Target, a DsrE family protein from Alteromonadaceae: MSTLLIRMTKPPYSTSSASDGLDFALSATNYGHDVVMVFEGEGILQLIDQQTPATTAIRNHAKRLKSLPLFDIHACYYITEDVPQWGLMPQALNAVAQPCCHNTLITLINSCDHVVTF

Starting binder, a nanobody (VHH): QVQLQESGGGLVQPGGSLRLSCAASGFISSKSMMSWVRQAPGKGLEVVSDIIVGNDLTYYADSVRGRFTISRDNAKNTLYLQMNSLKPEDTAVYYCAKGANLRRLRESGYRGPGTQVTVSS

Modelled complex:
């Protein structure tokens, strides 16, 4: 049993990185690992609850993120220092993720067994 | 091998407070996640709160956020749950656990025997 840090750094569009990261996290919990998810940089864009409707895939991804606690992923965080560059208020972000400062991310990287970035 | 033992449960009136303790015998890695998990009568297991030992990042279920506080004393190898503003809905057996993955926590060896909390007039 390991504690895995999954760093979500890409937007929910243009590539499959966001969905791949989510699939990896869900698979890791199915194998009995503990999963911590952190949304940073462009990954913050995955946490927008309401955005101009785009593809079905983007809407499904947002829905899947809201369901994370049902799949034993409770430790979800976003990096507070990364939010202003997108012109977002913290209140506009999906409540599944809690605020986390950059200094705490550094300690988290050092305190998890494995770090995987998407 | 780590053994976990909860204490501090009891009968309390609505609005009251309790502090649960979990003594760990054996090594707890700074890379470990520790949690409080509860099972209300007739219900499944629910992760109430968790903490990452190495950096004190915490999680709280929506039903307890703002009322419960998880903490750890590394010197005493002890995990705590401060429960304030208790409601009848908080009545459950509370387990201390290594990890927060409920699929894993159903297995023996990952949680303690539990402590009963009853919130009733």
């Amino acid at each position: 049993m390991s504690t895995l840090l999954i760093r979500m750094t890409k937007p929910p569009y243009s590539t499959s990185s966001a969905s791949d990261g989510l699939d990896f996290a869900l698979s890791a919990t199915n194998y009995g690992h503990d999963v911590v998810m952190v949304f940073e940089g462009e990954g913050i864009l995955q946490l927008i609850d309401q955005q101009t409707p785009a593809t079905t895939a983007i809407r499904n991804h947002a829905k899947r993120l809201k369901s994370l606690p049902l799949f034993d992923i409770h430790a979800c965080y976003y990096i507070t220092e990364d939010v202003p560059q997108w012109g977002l208020m913290p209140q506009a972000l999906n409540a599944v993720a809690q605020p986390c400062c950059h200094n705490t991310l550094i300690t988290l990287i050092n305190s998890c067994d494995h770090v995987v970035t998407f | 091998q780590v053994q976990l033992q909860e204490s501090g449960g009891g009968l309390v009136q609505p609005g009251g407070s309790l502090r649960l303790s979990c003594a760990a015998s054996g090594f707890i890695s700074s890379k470990s996640m520790m949690s409080w998990v509860r099972q209300a009568p007739g219900k499944g297991l629910e992760v109430v709160s968790d903490i990452i030992v190495g950096n004190d990042l915490t999680y709280y279920a929506d039903s307890v956020r703002g009322r419960f506080t998880i903490s750890r004393d590394n010197a005493k190898n002890t995990l705590y749950l401060q429960m304030n503003s208790l409601k009848p809905e908080d009545t459950a057996v509370y387990y201390c656990a290594k990890g927060a993955n409920l699929r894993r926590l159903r297995e023996s060896g990952y949680r303690g025997p539990g402590t009963q909390v009853t919130v009733s007039s």

The site spans the target's strand residues T3, D34 to V36 and Y77, its loop residues M1, G32, H33, D72, H74 and A75, and its helical stretches around T29 to Y31 and T104 to S111. Numbering is sequential along each chain and follows no antibody scheme. All structures and outcomes here are model predictions, and none has been checked by experiment. Each step mutates the template, meaning the best binder so far, and is compared with it.

What does N101G+R103Q do in CDR3?

Prediction: Predicted affinity decreases sharply. N101 hydrogen-bonds to the backbone of target T29 and H33 and rests against G32, whereas R103 only grazes the target. The variant cannot be placed reliably. Losing the asparagine side chain is the likelier cause, although the mutations are not separated.

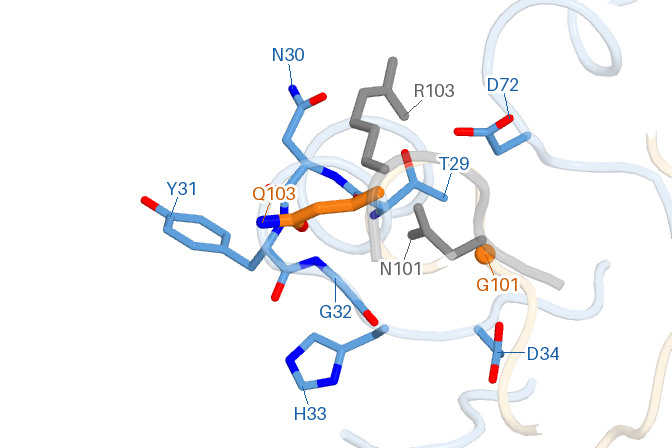
N101G+R103Q overlaid on the template's pose near target T29 to D34 and D72, with old side chains gray, new ones orange and target residues blue. The close-ups each come from a single predicted structure, whose polar contacts are dashed; a bond that most other predictions lack is treated as absent in the text.

How does L57S+R104V affect binding?

Prediction: Predicted binding is greatly reduced. In CDR2, L57 lies against target Y77, C100, T104 and L108. In CDR3, R104 touches target M1 and hydrogen-bonds to the backbone of target Y31. Serine offers less nonpolar surface and valine has no side-chain donor, so either could explain why no convincing complex forms.

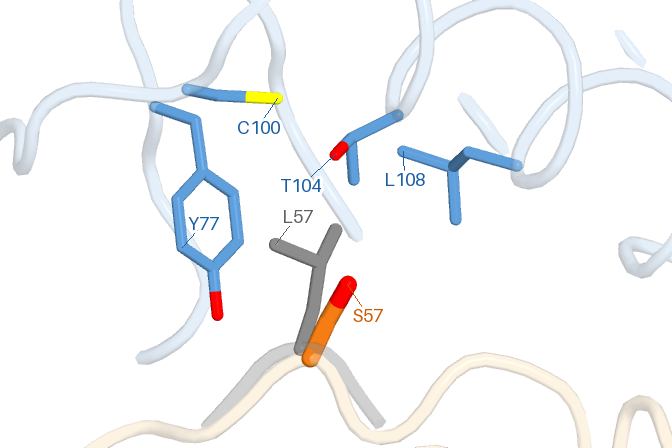
L57S overlaid on the template's pose beside target Y77, C100, T104 and L108.

What follows from I52R in CDR2?

Prediction: Predicted binding is essentially unchanged, and the template stays. Isoleucine contacts target V36 and L108; arginine instead reaches target A75 and Y77, hydrogen-bonding to the latter. Binder K31 loses its contacts with target T3, S111 and D113, so gains and losses may cancel.

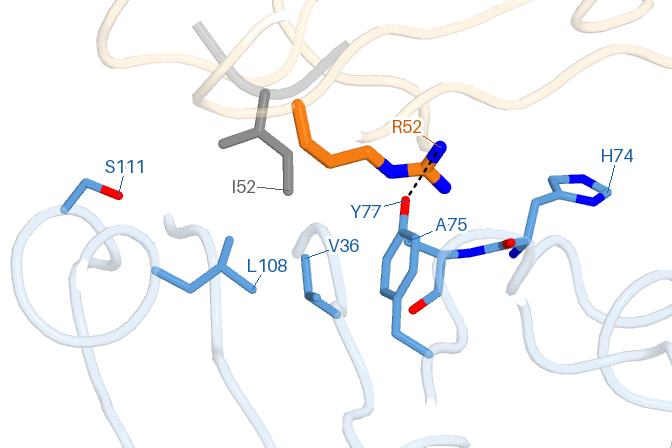
I52R among target V36, A75, Y77 and L108.

What is the effect of M33N+N55A?

Prediction: Predicted affinity increases, and both mutations enter the template. In CDR1, M33 rests on target D34, while in CDR2, N55 hydrogen-bonds to target S111. Their smaller replacements hardly reach the target. Binder V53 now meets target S111, and K31 loses target T3, S111 and D113. The loops may settle more comfortably, but the contacts do not clearly explain the gain.

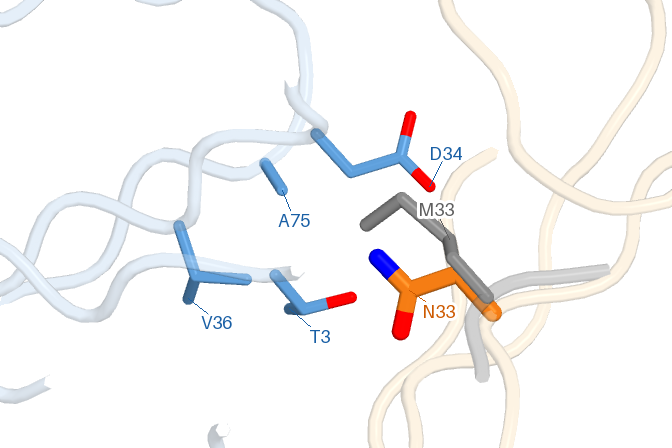
M33N near target T3, D34, V36 and A75.

How does this template respond to L57I+G99N?

Prediction: The predicted effect is strongly negative, with no dependable binding pose. L57 covers target Y77, C100 and T104, and G99 in CDR3 sits just beside target D34. Isoleucine branches closer to the backbone, while asparagine adds bulk and restricts the loop; either might disturb the fit.

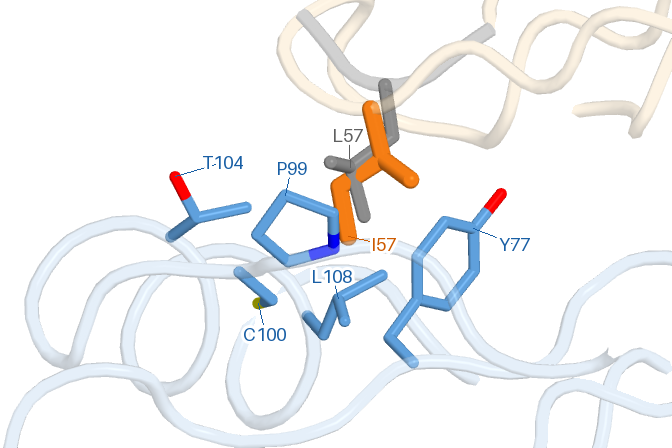
L57I beside target Y77, C100, T104 and L108.

What does L57F do alone?

Prediction: Predicted affinity is lower. Phenylalanine touches target Y77, C100 and T104 just as leucine does, and binder L102 gains a backbone hydrogen bond to target D72. These contacts leave the decline unexplained, though the rigid ring may fit the patch less well.

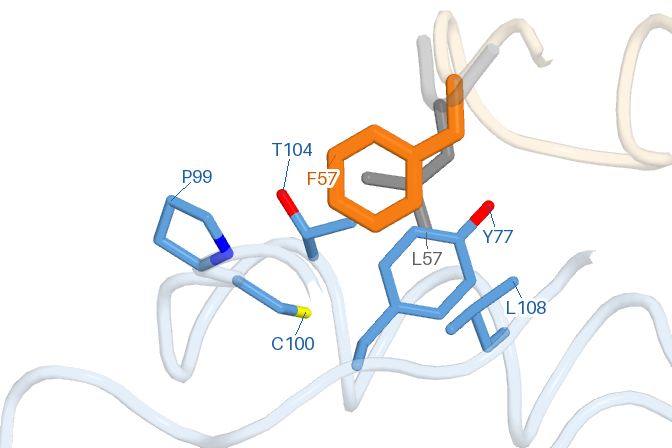
L57F with target Y77, C100 and T104.

What happens with L57P+Y59A?

Prediction: Predicted binding is about the same, so neither mutation is kept. Proline retains target Y77 and T104 but loses C100. Also in CDR2, A59 preserves the tyrosine's contact with target H74 and adds A75. Binder N33 gains hydrogen bonds to target T3 and D34, and A55 meets target T104, perhaps compensating for the smaller side chains.

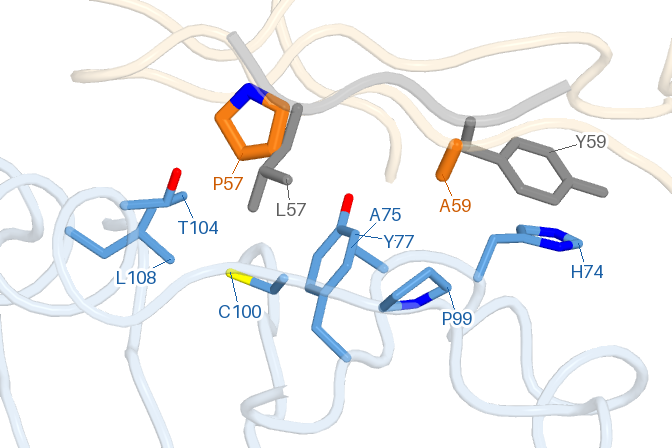
L57P+Y59A near target H74, A75, Y77 and T104.

How does S32Y+L105I fare?

Prediction: Predicted binding is improved, and this becomes the template. Neither position 32 in CDR1 nor 105 in CDR3 holds a lasting target contact, before or after. Binder R106 gains a salt bridge with target D72, while Y110 leaves target M1. The benefit is probably indirect, through loop shape, and cannot be assigned to either mutation.

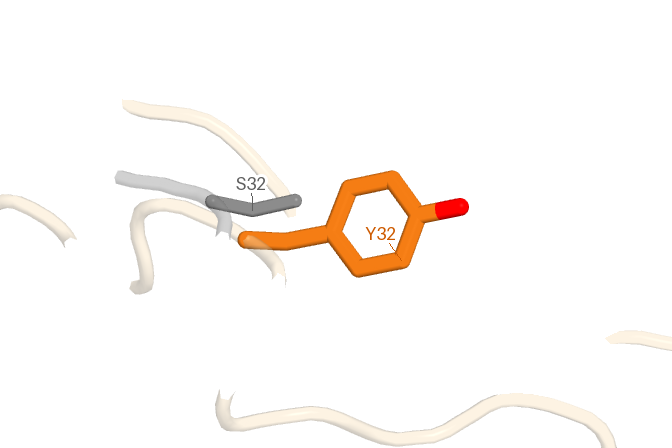
S32Y, with no target residue close enough to be drawn.

What comes of N33A+A55N?

Prediction: Predicted affinity is much lower. In the current template, N33 hydrogen-bonds to target T3 and D34, and A55 nestles against target T107 and L108. Neither replacement keeps a steady contact; N101 also loses target G32, and the R106 salt bridge breaks. Alanine cannot supply those hydrogen bonds, and asparagine may suit the partly nonpolar helix face poorly.

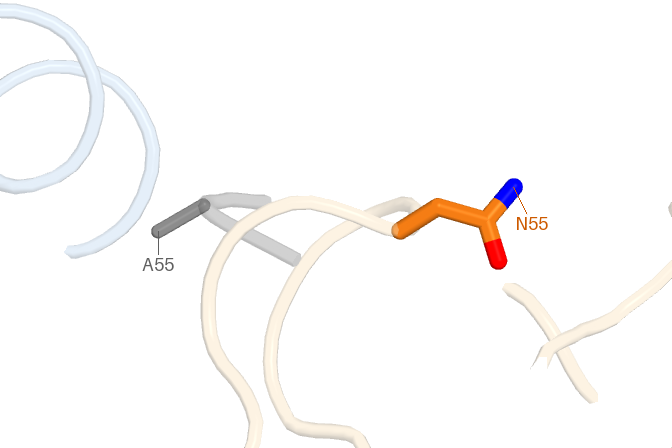
A55N, with the old binder overlaid on the new pose and no target residue near enough to draw.

What does L57V+N101Y change?

Prediction: Predicted affinity decreases steeply, and the variant finds no reliable pose. Valine shortens the side chain lying on target Y77 and T104. Tyrosine replaces the compact amide that bonds to the backbone of target T29 and H33, where a large ring probably cannot reproduce the geometry. Both may contribute.

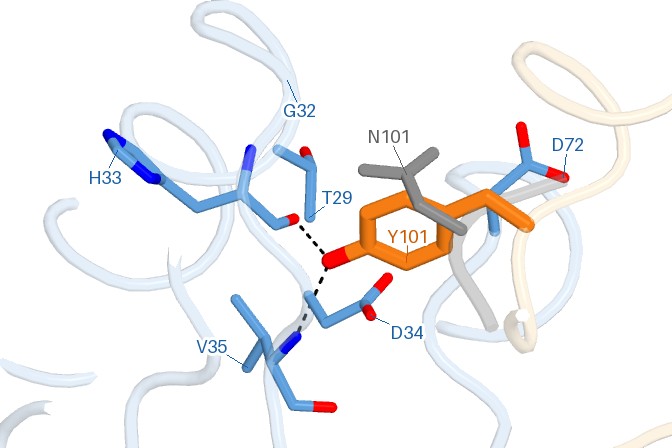
N101Y beside target T29, G32, H33 and D34.

How does N33I+I52F compare with the template?

Prediction: The predicted effect is negative. F52 keeps target V36 and adds L108 and C112, but I33 gives up the hydrogen bonds to target T3 and D34. Binder T58 shifts its backbone bond from target Y77 to Q98, L102 and R103 gain hydrogen bonds, and the R106 salt bridge disappears. The added contacts apparently fail to repay the polar ones lost.

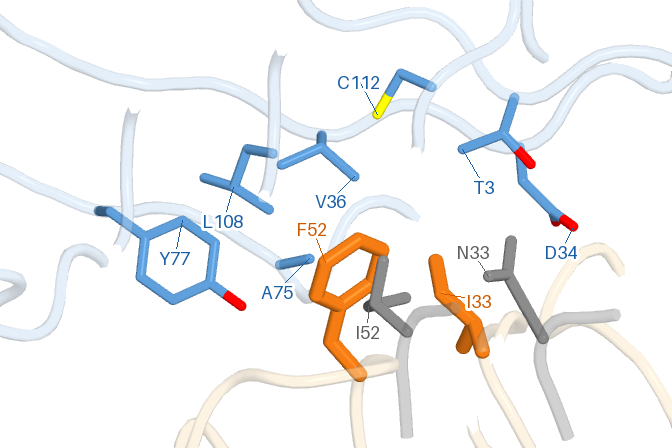
N33I+I52F among target T3, D34, V36, L108 and C112.

What is the result of G54A+A55Y in CDR2?

Prediction: Predicted binding is strongly reduced. G54 only skims target T107 and S111. Its replacement takes over the contact with target T107 and L108 from position 55, where tyrosine finds no stable partner. The ring may be too large here, or the turn may need glycine's flexibility.

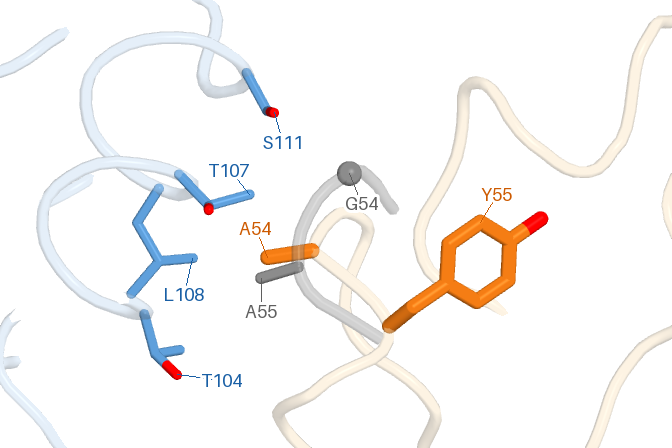
G54A+A55Y near target T104, T107, L108 and S111.

What about A55V?

Prediction: Predicted affinity is roughly unchanged, and alanine stays. Valine keeps target T107 and L108 and adds T104, suggesting room for a modest nonpolar group. That gain may be offset by losing the T58 backbone bond to target Y77 and the R106 salt bridge to target D72.

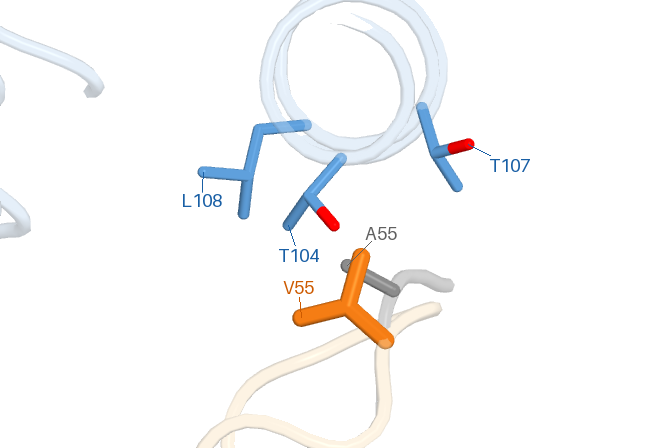
A55V beside target T104, T107 and L108.

How does G99H affect binding?

Prediction: Predicted affinity decreases. Where glycine scarcely meets target D34, histidine hydrogen-bonds to it and also touches target M1. However, binder I52 loses target V36. A side chain here may shift the binder at a cost greater than its new contacts are worth.

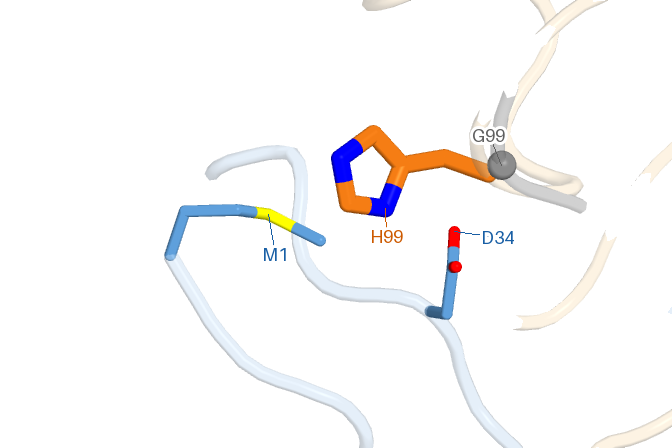
G99H with target M1 and D34.

What follows from L57W+N101F?

Prediction: The predicted effect is large and negative, and no trustworthy complex emerges. Tryptophan is much bulkier than the leucine against target Y77 and T104. Phenylalanine cannot make asparagine's side-chain hydrogen bonds to target T29 and H33. Crowding and lost polar pairing are both plausible causes.

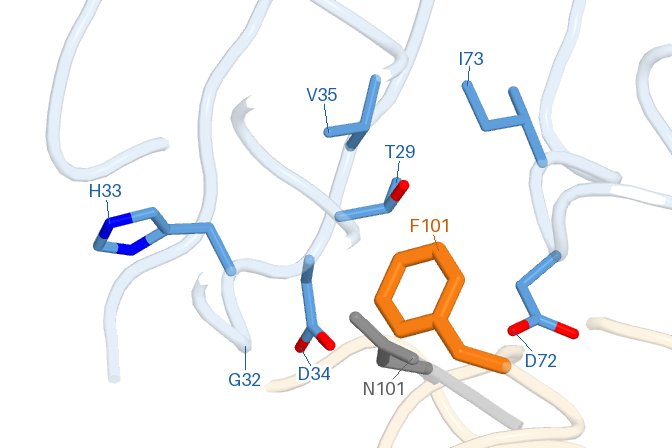
N101F near target T29, G32, H33 and D34.

What does G99R+L102R do in CDR3?

Prediction: Predicted binding is greatly reduced. G99 lies near target D34 and L102 leans on target D72, so arginines might seem to complement these acids. Yet the variant has no well-defined pose. Their bulk, or repulsion in an already arginine-rich loop, may outweigh any attraction.

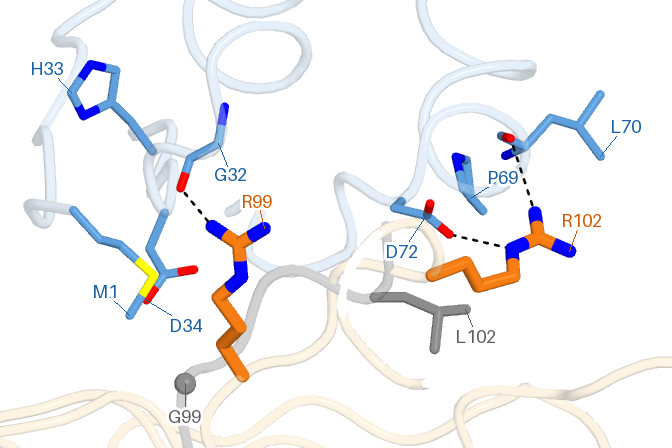
G99R+L102R near target M1, D34, L70 and D72.

How does Y59L+R104Y fare?

Prediction: Predicted affinity is far lower, and the binder's placement becomes uncertain. In the template, Y59 rests on target H74, while R104 contacts target M1 and hydrogen-bonds to the backbone of target G32. Alanine at 59 is tolerated alongside L57P, so suspicion falls more on losing the arginine, though leucine could also fit badly.

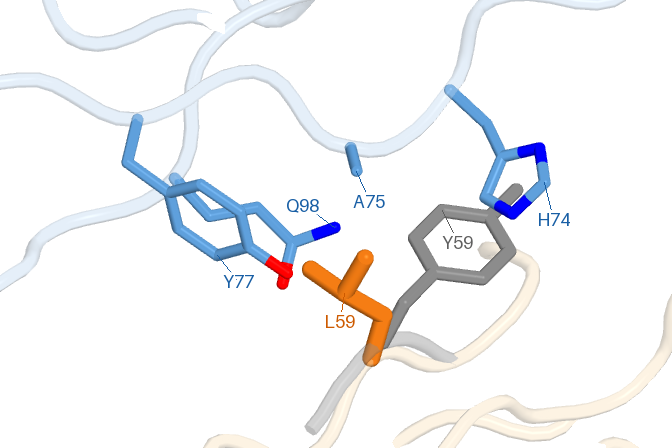
Y59L overlaid on the template's pose beside target H74, A75, Y77 and Q98.

What is the effect of A100Y in CDR3?

Prediction: Predicted affinity is higher, and the mutation is kept. Tyrosine preserves alanine's backbone hydrogen bond to target D34, lies against target D34 and H74, and hydrogen-bonds to the backbone of target V35. A ring tipped with a hydroxyl can both fill space and reach a backbone partner. This appears to outweigh the loss of the T58 bond to target Y77 and of the L102 and R106 contacts with target D72.

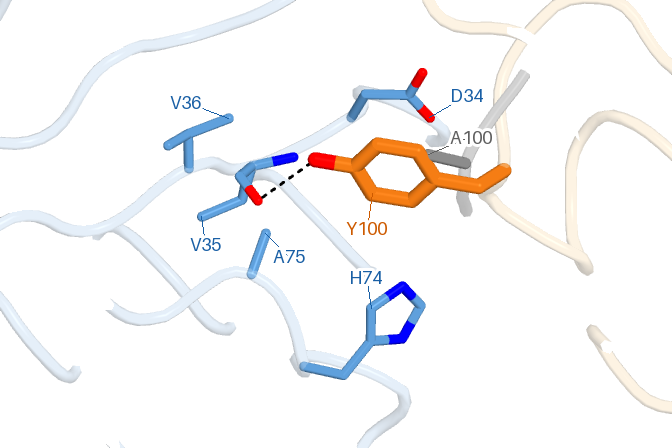
A100Y among target D34, V35, V36, H74 and A75.

The best design overall carries S32Y+M33N+N55A+A100Y+L105I. Its predicted affinity is far higher than that of the starting nanobody, and its interface is modelled with moderate confidence.

Final sequence: QVQLQESGGGLVQPGGSLRLSCAASGFISSKYNMSWVRQAPGKGLEVVSDIIVGADLTYYADSVRGRFTISRDNAKNTLYLQMNSLKPEDTAVYYCAKGYNLRRIRESGYRGPGTQVTVSS

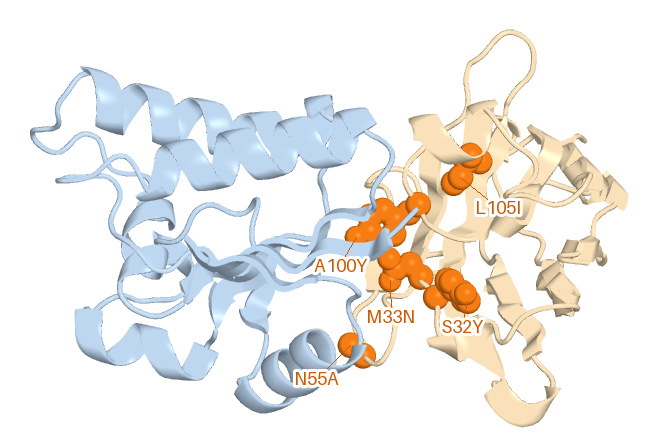
The whole final complex, with the target pale blue, the binder pale orange and side chains that differ from the start as orange spheres.

The predictions favor a binder whose CDR3 hydrogen-bonds along the target's T29 to V35 segment, largely to its backbone. Tyrosine at 100, which also reaches target H74, has the clearest support because its gain comes from a single mutation. A compact asparagine at 101 and a long, hydrogen-bonding arginine at 104 also appear important, although they are only ever replaced in double mutants. R103 adds a bond to target N30.

Around this core, the favored design has a small polar N33 facing target T3 and D34, a small nonpolar residue at 55 facing target L108, and leucine at 57 on target Y77 and T104. Binder D50 and Y59 meet target H74, and V53 meets target S111. Y32 and I105 are favored as a pair despite having no steady target contact. The predictions argue against replacing glycine at 99 or putting an aromatic ring at 57 and, less directly, against rings at 55 or 101, nonpolar residues at 33, and arginines at 99 and 102 together.